# Mutating a nanobody against a DUF4326 domain-containing protein

Target, a DUF4326 domain-containing protein: MPERIQRRRTKGWRMPEGAIYVGRPTKWGNPYALDIYRTDYPEYADQPGEWRRMATSDFHGLVTGRWDRFDDIPDYPRDAITELRGHDLVCWCPLDQPCHADVLLELANA

Starting nanobody, numbered sequentially rather than by an antibody scheme: DVQLVESGGGLVQPGGSLRLSCAASESISSLGPMAWYRQGPGEQRELVAVISLSGYTIYADSVKGRFTISRDNAKNMVYLLMSNLRPEDTAVYYCNRGRRDPWGQGTQVTVSS

Predicted structure:
Amino acid sequence: MPERIQRRRTKGWRMPEGAIYVGRPTKWGNPYALDIYRTDYPEYADQPGEWRRMATSDFHGLVTGRWDRFDDIPDYPRDAITELRGHDLVCWCPLDQPCHADVLLELANA
Amino acid sequence: DVQLVESGGGLVQPGGSLRLSCAASESISSLGPMAWYRQGPGEQRELVAVISLSGYTIYADSVKGRFTISRDNAKNMVYLLMSNLRPEDTAVYYCNRGRRDPWGQGTQVTVSS
Repeated sequence: MPERIQRRRTKGWRMPEGAIYVGRPTKWGNPYALDIYRTDYPEYADQPGEWRRMATSDFHGLVTGRWDRFDDIPDYPRDAITELRGHDLVCWCPLDQPCHADVLLELANA
Repeated sequence: DVQLVESGGGLVQPGGSLRLSCAASESISSLGPMAWYRQGPGEQRELVAVISLSGYTIYADSVKGRFTISRDNAKNMVYLLMSNLRPEDTAVYYCNRGRRDPWGQGTQVTVSS
């Protein structure tokens, strides 16, 4: 099964052959950046897991077409998600945290 | 400006329940996450609960397990179901999208025997 891989800044780390980077600024990046939610609700700024879960949940709704985007969120290439089928997906998010790449893995390989 | 009208408050005994409603003048789907705040006597407004577009919720520790925030995007409504109410829940309750002006008038909840 294709997997999520965490991109690292460590010396010697290399993109695996055939993997696709899905973070910003690629067209696959999660348009629900944590900063959008944290600006309005700074009370939860020290709870990064909550913000990642919220951002990932809203990403799922966006890419499954449950709502239109709201202010400042660019269109997402929903029809192109099938291009990711069979590829490991790479982003910066720690593997023990939620990530939009988990949503993309599920939808691309369903 | 978004107009926000809170309702459903009242006087209730400890252990009781209330359901608060918030009607917005604009589509809440366009506003993003919505929240309830409360302000007790002599206190600043405190964040009680947040609900995202998809229904993901975050609660203040003081209300977890007792309060449930929900939203109905089609009806343009946000709700707060409060159970097992305590005297310290006494406050004016407000809905909003973050701490943005203008605020609604709020709805008073008073928990007293």

All structures and binding effects below were computed, not measured.

## 1. L53Y + S54I + Y56Q

All three mutations fell in the binder's CDR2. L53 rested against target W67, S54 hydrogen-bonded to target S57 and D58, and Y56 to target E50 and R53.

As a result of these mutations, predicted affinity dropped sharply. No reliable pose emerged. Isoleucine cannot replace serine's side-chain hydrogen bonds and glutamine lacks tyrosine's ring, so either could have contributed.

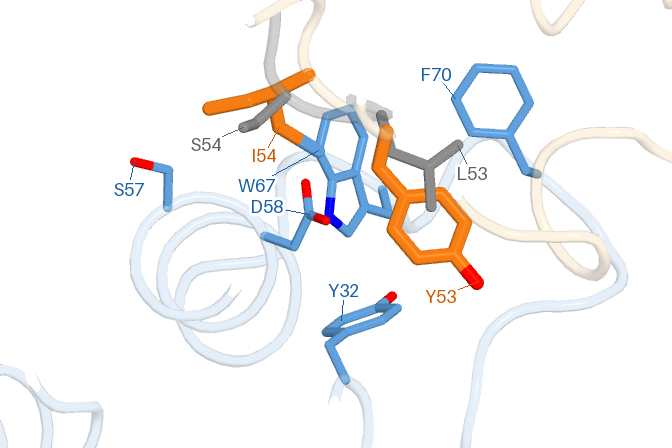
S54I and L53Y near target S57, D58 and W67, with old side chains gray, new ones orange and target residues blue. Here and below, any dashes link polar atoms that lie close in one sampled model; a bond that most other predictions lack is treated as absent in the text.

## 2. S54D + G98Y

Binder S54 hydrogen-bonded to target D58, while G98 in CDR3 made a backbone hydrogen bond to target Y41.

Judged against the baseline, the pair conferred greatly diminished predicted binding. The complex could not be modelled with confidence. Aspartate might repel target D58, and tyrosine might not fit where glycine had been.

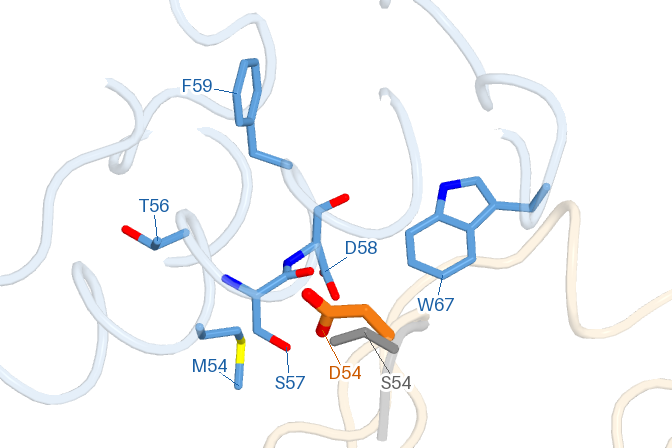
S54D laid onto the earlier design's pose, beside target S57, D58 and W67.

## 3. P33W + L53S

Binder P33 in CDR1 lay against target Y37 and Y41, with a backbone hydrogen bond to the latter. Binder L53 contacted target W67.

With these mutations introduced, binding was predicted to weaken. The pose was uncertain, but tryptophan may have crowded the target's tyrosines, while serine offered W67 less nonpolar surface.

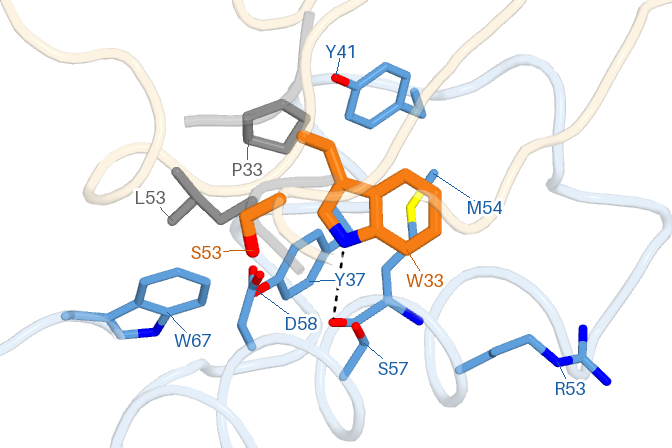
P33W and L53S with target Y37, Y41 and W67.

## 4. P33V + Y59M

Binder P33 sat against target Y37 and Y41, whereas Y59 in CDR2 only grazed target Y44.

Here the computed consequence was improved binding, and the variant became the baseline. V33 kept proline's packing and backbone hydrogen bond, and M59 remained peripheral. The contacts therefore did not explain the gain, and neither mutation could be credited alone.

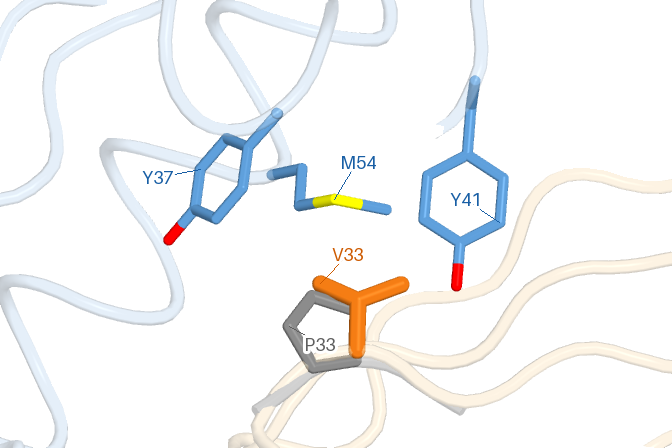
P33V beside target Y37, Y41 and M54.

## 5. S30F + S52Y + R99Y

Binder S30 in CDR1 brushed target F70 and D71. S52 in CDR2 touched target M54 and hydrogen-bonded to D58, and R99 in CDR3 formed a salt bridge with target E43.

Given these mutations, the variant was expected to fall far short of the baseline. It adopted a different pose, with F30's backbone bonded to target S57, Y52 bonded to target Y32, and Y99 against target R66. The new contacts apparently could not replace the original arrangement and its salt bridge.

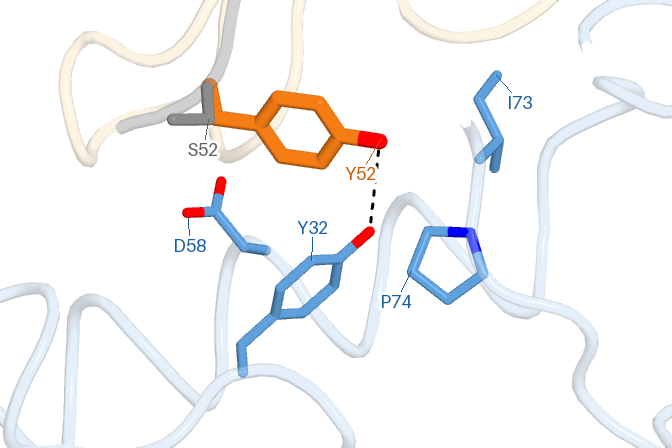
S52Y near target Y32 and D58, with the old binder laid onto the new pose.

## 6. Y56F + M59Y

Binder Y56 hydrogen-bonded to target E50 and R53 and lay along R53, M54 and S57. Binder M59, at the fringe near target Y44, reverted to tyrosine.

Predicted affinity decreased steeply as a result. F56 still contacted target R53 and M54 but, lacking a hydroxyl, made no hydrogen bonds. That seemed the likeliest cause, although the reversion may have contributed.

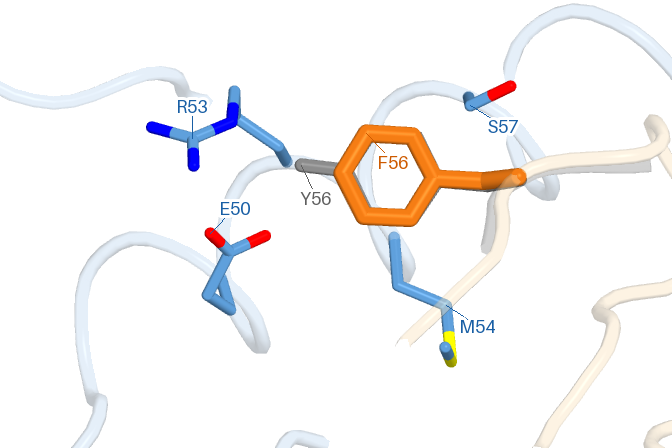
Y56F among target E50, R53, M54 and S57.

## 7. S54Y + Y56V + M59D

In this baseline, binder S54 hydrogen-bonded to target S57, D58 and R66. Y56 bonded to target E50 and R53, and M59 skimmed target Y44.

Compared with the baseline, this set conferred much poorer predicted binding. Y54 reached target Y32, W67, F70 and I73 but lost serine's hydrogen bonds. V56 touched only target M54 and S57, and D59 stayed marginal. Extra aromatic contact seemed a poor trade for CDR2's polar network.

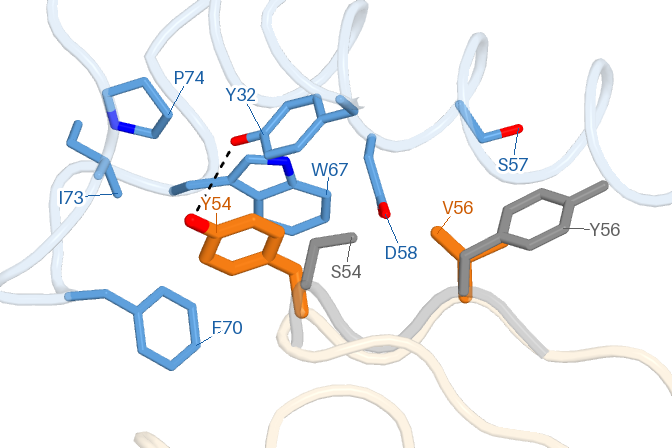
S54Y and Y56V near target Y32, S57, D58 and W67, with the old binder laid onto the new pose.

## 8. S30F + G98V + R99K

Binder S30 lightly touched target F70 and D71, G98's backbone bonded to target Y41, and R99 paired with target E43.

Once these mutations were in, modelled binding weakened greatly. F30 found target D72, but K99 lay against target I36 and D40 with no salt bridge, despite its charge. Both V98 and V33 lacked the backbone bond to target Y41, suggesting that the binder had become unseated around that tyrosine.

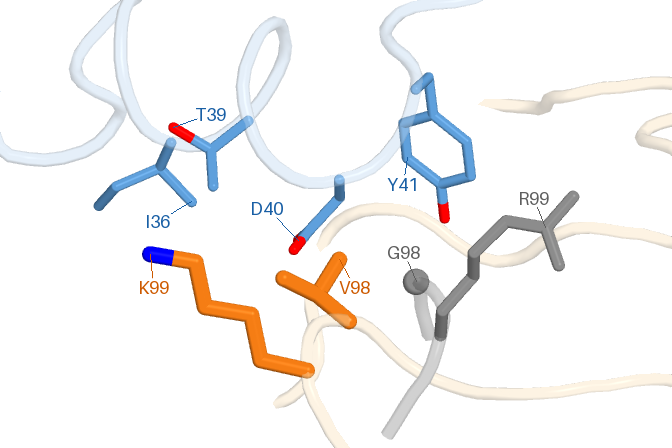
R99K and G98V near target I36, D40 and Y41, with the old binder laid onto the new pose.

## 9. S30Y + M59H + G98N

Binder S30 and M59 made only glancing contacts, with target F70 and D71 and with target Y44, respectively. G98 bonded to target Y41.

The predicted consequence was much worse binding, with no dependable pose. Every replacement of G98 had now fared badly, hinting that the loop needed glycine's small size or flexibility, though none was tested alone.

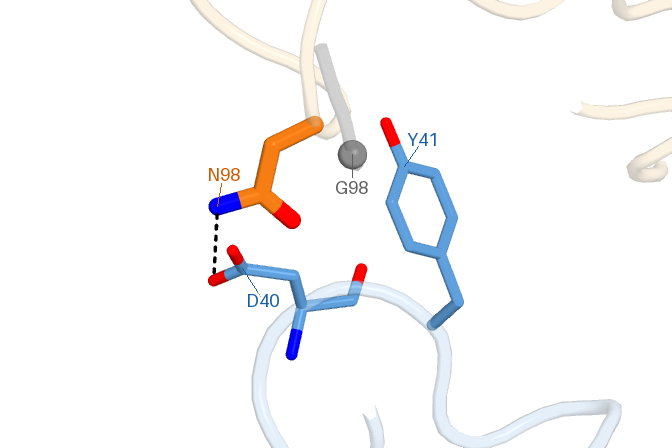
G98N beside target D40 and Y41.

## 10. L31R + L53S + Y56S

Binder L31 in CDR1 just reached target F70, L53 leaned on target W67, and Y56 bonded to target E50 and R53.

With this set, the variant was expected to trail the baseline by a wide margin. The pose shifted: R31 formed a salt bridge with target D40, and S53 bonded to target S57, D58 and R66. However, S56 scarcely reached target R53, and V33 lost its bond to target Y41. Those losses probably outweighed the new polar contacts.

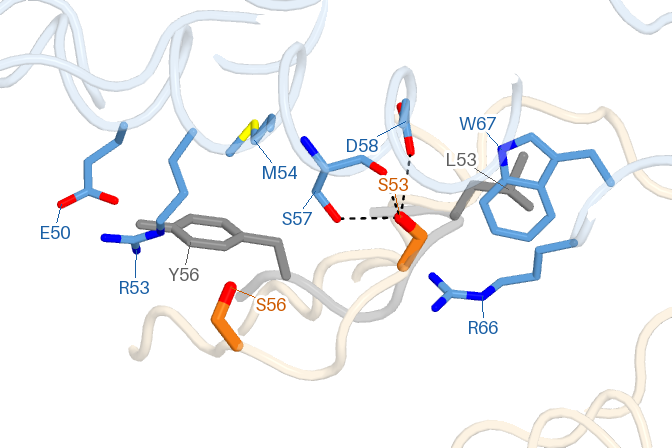
L53S and Y56S with target E50, R53, S57, D58 and W67.

## 11. V33T + S52N + S54L

Binder V33 sat against target Y37 and Y41, while S52 and S54 both hydrogen-bonded to target D58.

These mutations caused a large drop in predicted affinity, and the binder could not be placed confidently. Enlarging both serines plausibly disrupted the fit around target D58. Threonine resembles valine in size but adds polarity, and its share was unclear.

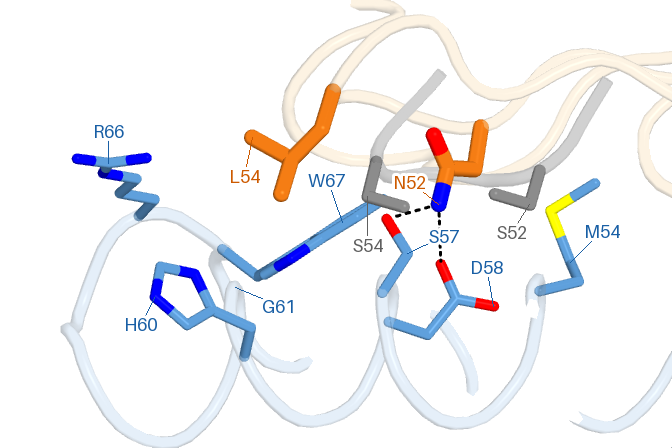
S54L and S52N near target M54, S57, D58 and W67.

## 12. V33Y + V50W + S54H

Binder V33 and V50, the latter in CDR2, both contacted target Y41, and V50 also met Y44. Binder S54 bonded to target S57, D58 and R66.

Against the baseline, the combination conferred far weaker computed binding. No trustworthy pose was available, but putting rings in place of small, contacting side chains probably overfilled the interface.

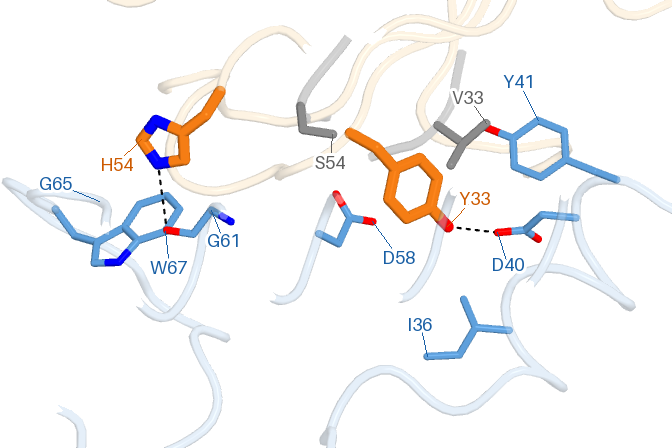
S54H and V33Y with target D40, Y41, D58 and W67.

## 13. S29D + L53N + S54G

Binder S29 in CDR1 grazed target F70, L53 touched target W67, and S54 bonded to target S57, D58 and R66.

On introducing these mutations, binding was predicted to weaken. D29 and N53 both contacted target W67, and N53's backbone bonded to D58. G54 kept backbone bonds to target S57 and D58, but not R66. Charged and polar side chains may have been poor partners for the tryptophan's largely nonpolar ring.

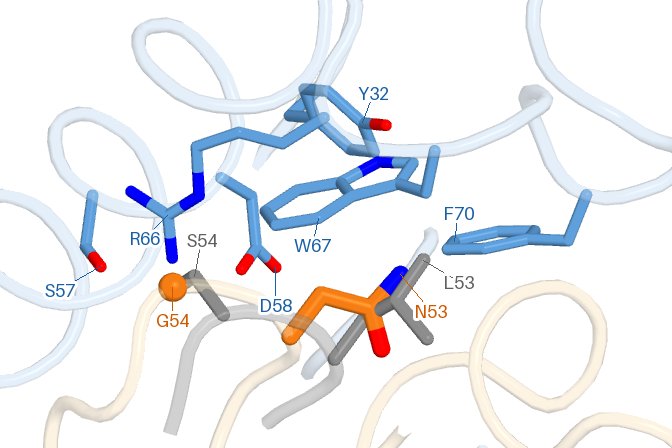
S54G and L53N near target S57, D58, R66 and W67.

## 14. S29T + V33A + S54G

Binder S29 was at the edge of target F70, and V33 lay against target Y37 and Y41. S54 bonded to target S57 and D58 through its side chain, and to D58 and R66 through its backbone.

The computed consequence was much better binding, making this the new baseline. T29 settled against target W67 and F70, A33 kept the bond to target Y41, and G54's backbone bonded to target S57, D58 and R66. Binder Y56 lost its bond to target R53, and framework L47 its contact with target Y41.

Smaller residues may have allowed a closer backbone fit while threonine's methyl added packing. Since variant 13 also carried S54G, glycine alone did not guarantee a gain.

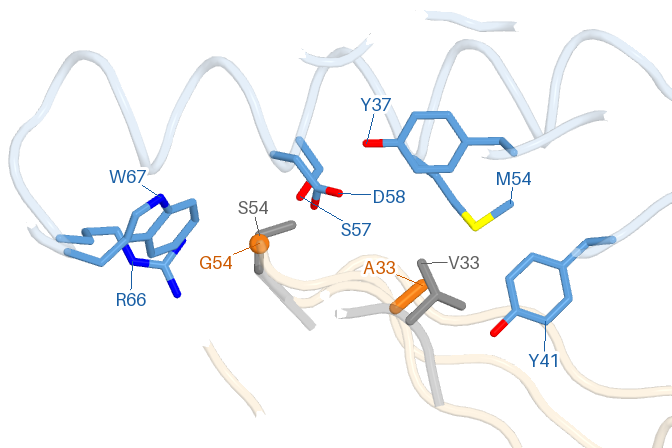
S54G and V33A with target Y37, Y41, S57, D58 and R66.

## 15. G54N + R97M

Binder G54 bonded through its backbone to target S57, D58 and R66. R97, at the base of CDR3, only brushed target D40 and Y41.

Given this pair, the variant was expected to bind far less well than the baseline. N54 still bonded to the same target residues, and M97 hardly touched target Y41. Elsewhere, Y56 regained its bond to target R53, but A33 lost its bond to Y41. Asparagine may have nudged the binder out of register, or removing a positive charge near target D40 may have hurt.

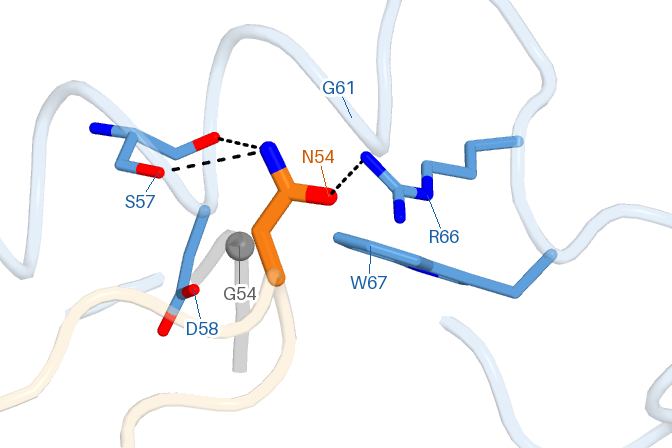
G54N among target S57, D58, R66 and W67.

## 16. L53Y + I58L + R100F

Binder L53 now contacted target Y32 and W67, with a backbone bond to D58. I58 in CDR2 lay against target Y44, E50 and M54, and R100 in CDR3 paired with target D40.

Predicted affinity fell heavily as a result, leaving the pose unresolved. Phenylalanine could not keep the salt bridge, and the other mutations may have disturbed nonpolar packing.

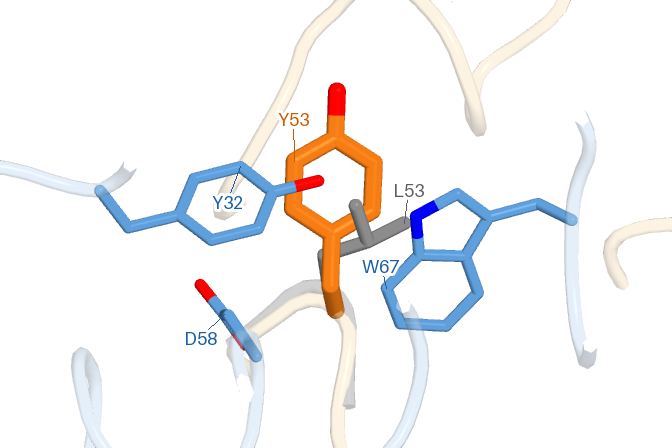
L53Y laid onto the earlier design's pose, beside target Y32, D58 and W67.

## 17. G54V + Y56N

Binder G54's backbone bonded to target S57, D58 and R66. Y56 bonded to target E50 and rested on R53 and M54.

Relative to the baseline, these mutations conferred greatly reduced predicted binding, without a credible pose. Branched valine probably crowded the loop, and asparagine was likely too short to stand in for tyrosine.

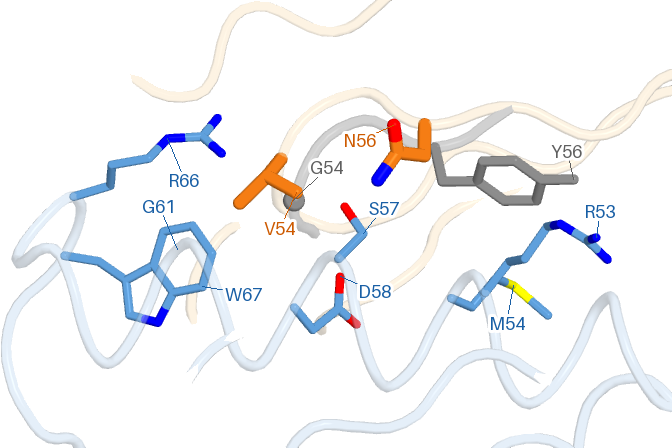
G54V and Y56N laid onto the earlier design's pose, near target R53, M54, S57 and D58.

## What the predictions favor

The best design was variant 14, carrying S29T + P33A + S54G + Y59M relative to the start. It had a confidently modelled interface and far better predicted binding than the starting nanobody.

Final sequence: DVQLVESGGGLVQPGGSLRLSCAASESITSLGAMAWYRQGPGEQRELVAVISLGGYTIMADSVKGRFTISRDNAKNMVYLLMSNLRPEDTAVYYCNRGRRDPWGQGTQVTVSS

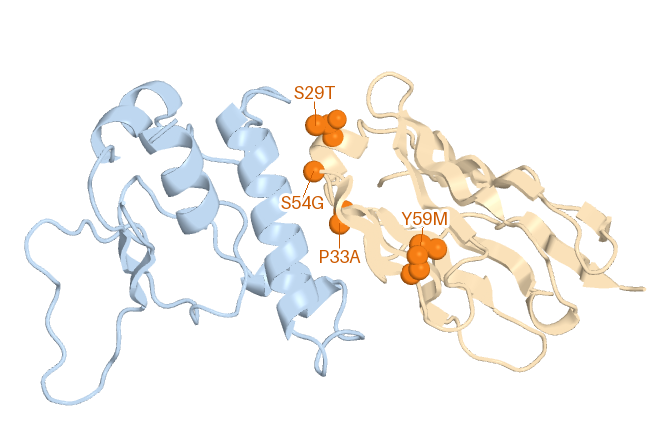
The whole final complex, with the target pale blue, the binder pale orange and side chains that differ from the start as orange spheres.

Since mutations always came in groups, preferences at single positions remain inferences. Around target S57, D58 and R66, the predictions favored a compact CDR2, with S52 bonding to D58 and glycine at binder position 54. Every variant with something larger than serine at 54 fared much worse.

Around target Y41 and Y44, they favored small or aliphatic binder residues (A33, A35, L47, V50 and I58), with backbone bonds to Y41 from A33 and G98. Target W67 and F70 suited modest nonpolar surface, supplied by binder T29 and L53. Binder Y56 offered a ring for target R53 and M54 and a hydroxyl for E50, while binder R99 and R100 paired with target E43 and D40.

The changes to avoid were added bulk at binder positions 33, 50, 52, 54 and 98, replacement of Y56, and loss of the CDR3 arginines. The predictions favored a close fit that preserved these bonds over larger side chains reaching for new contacts.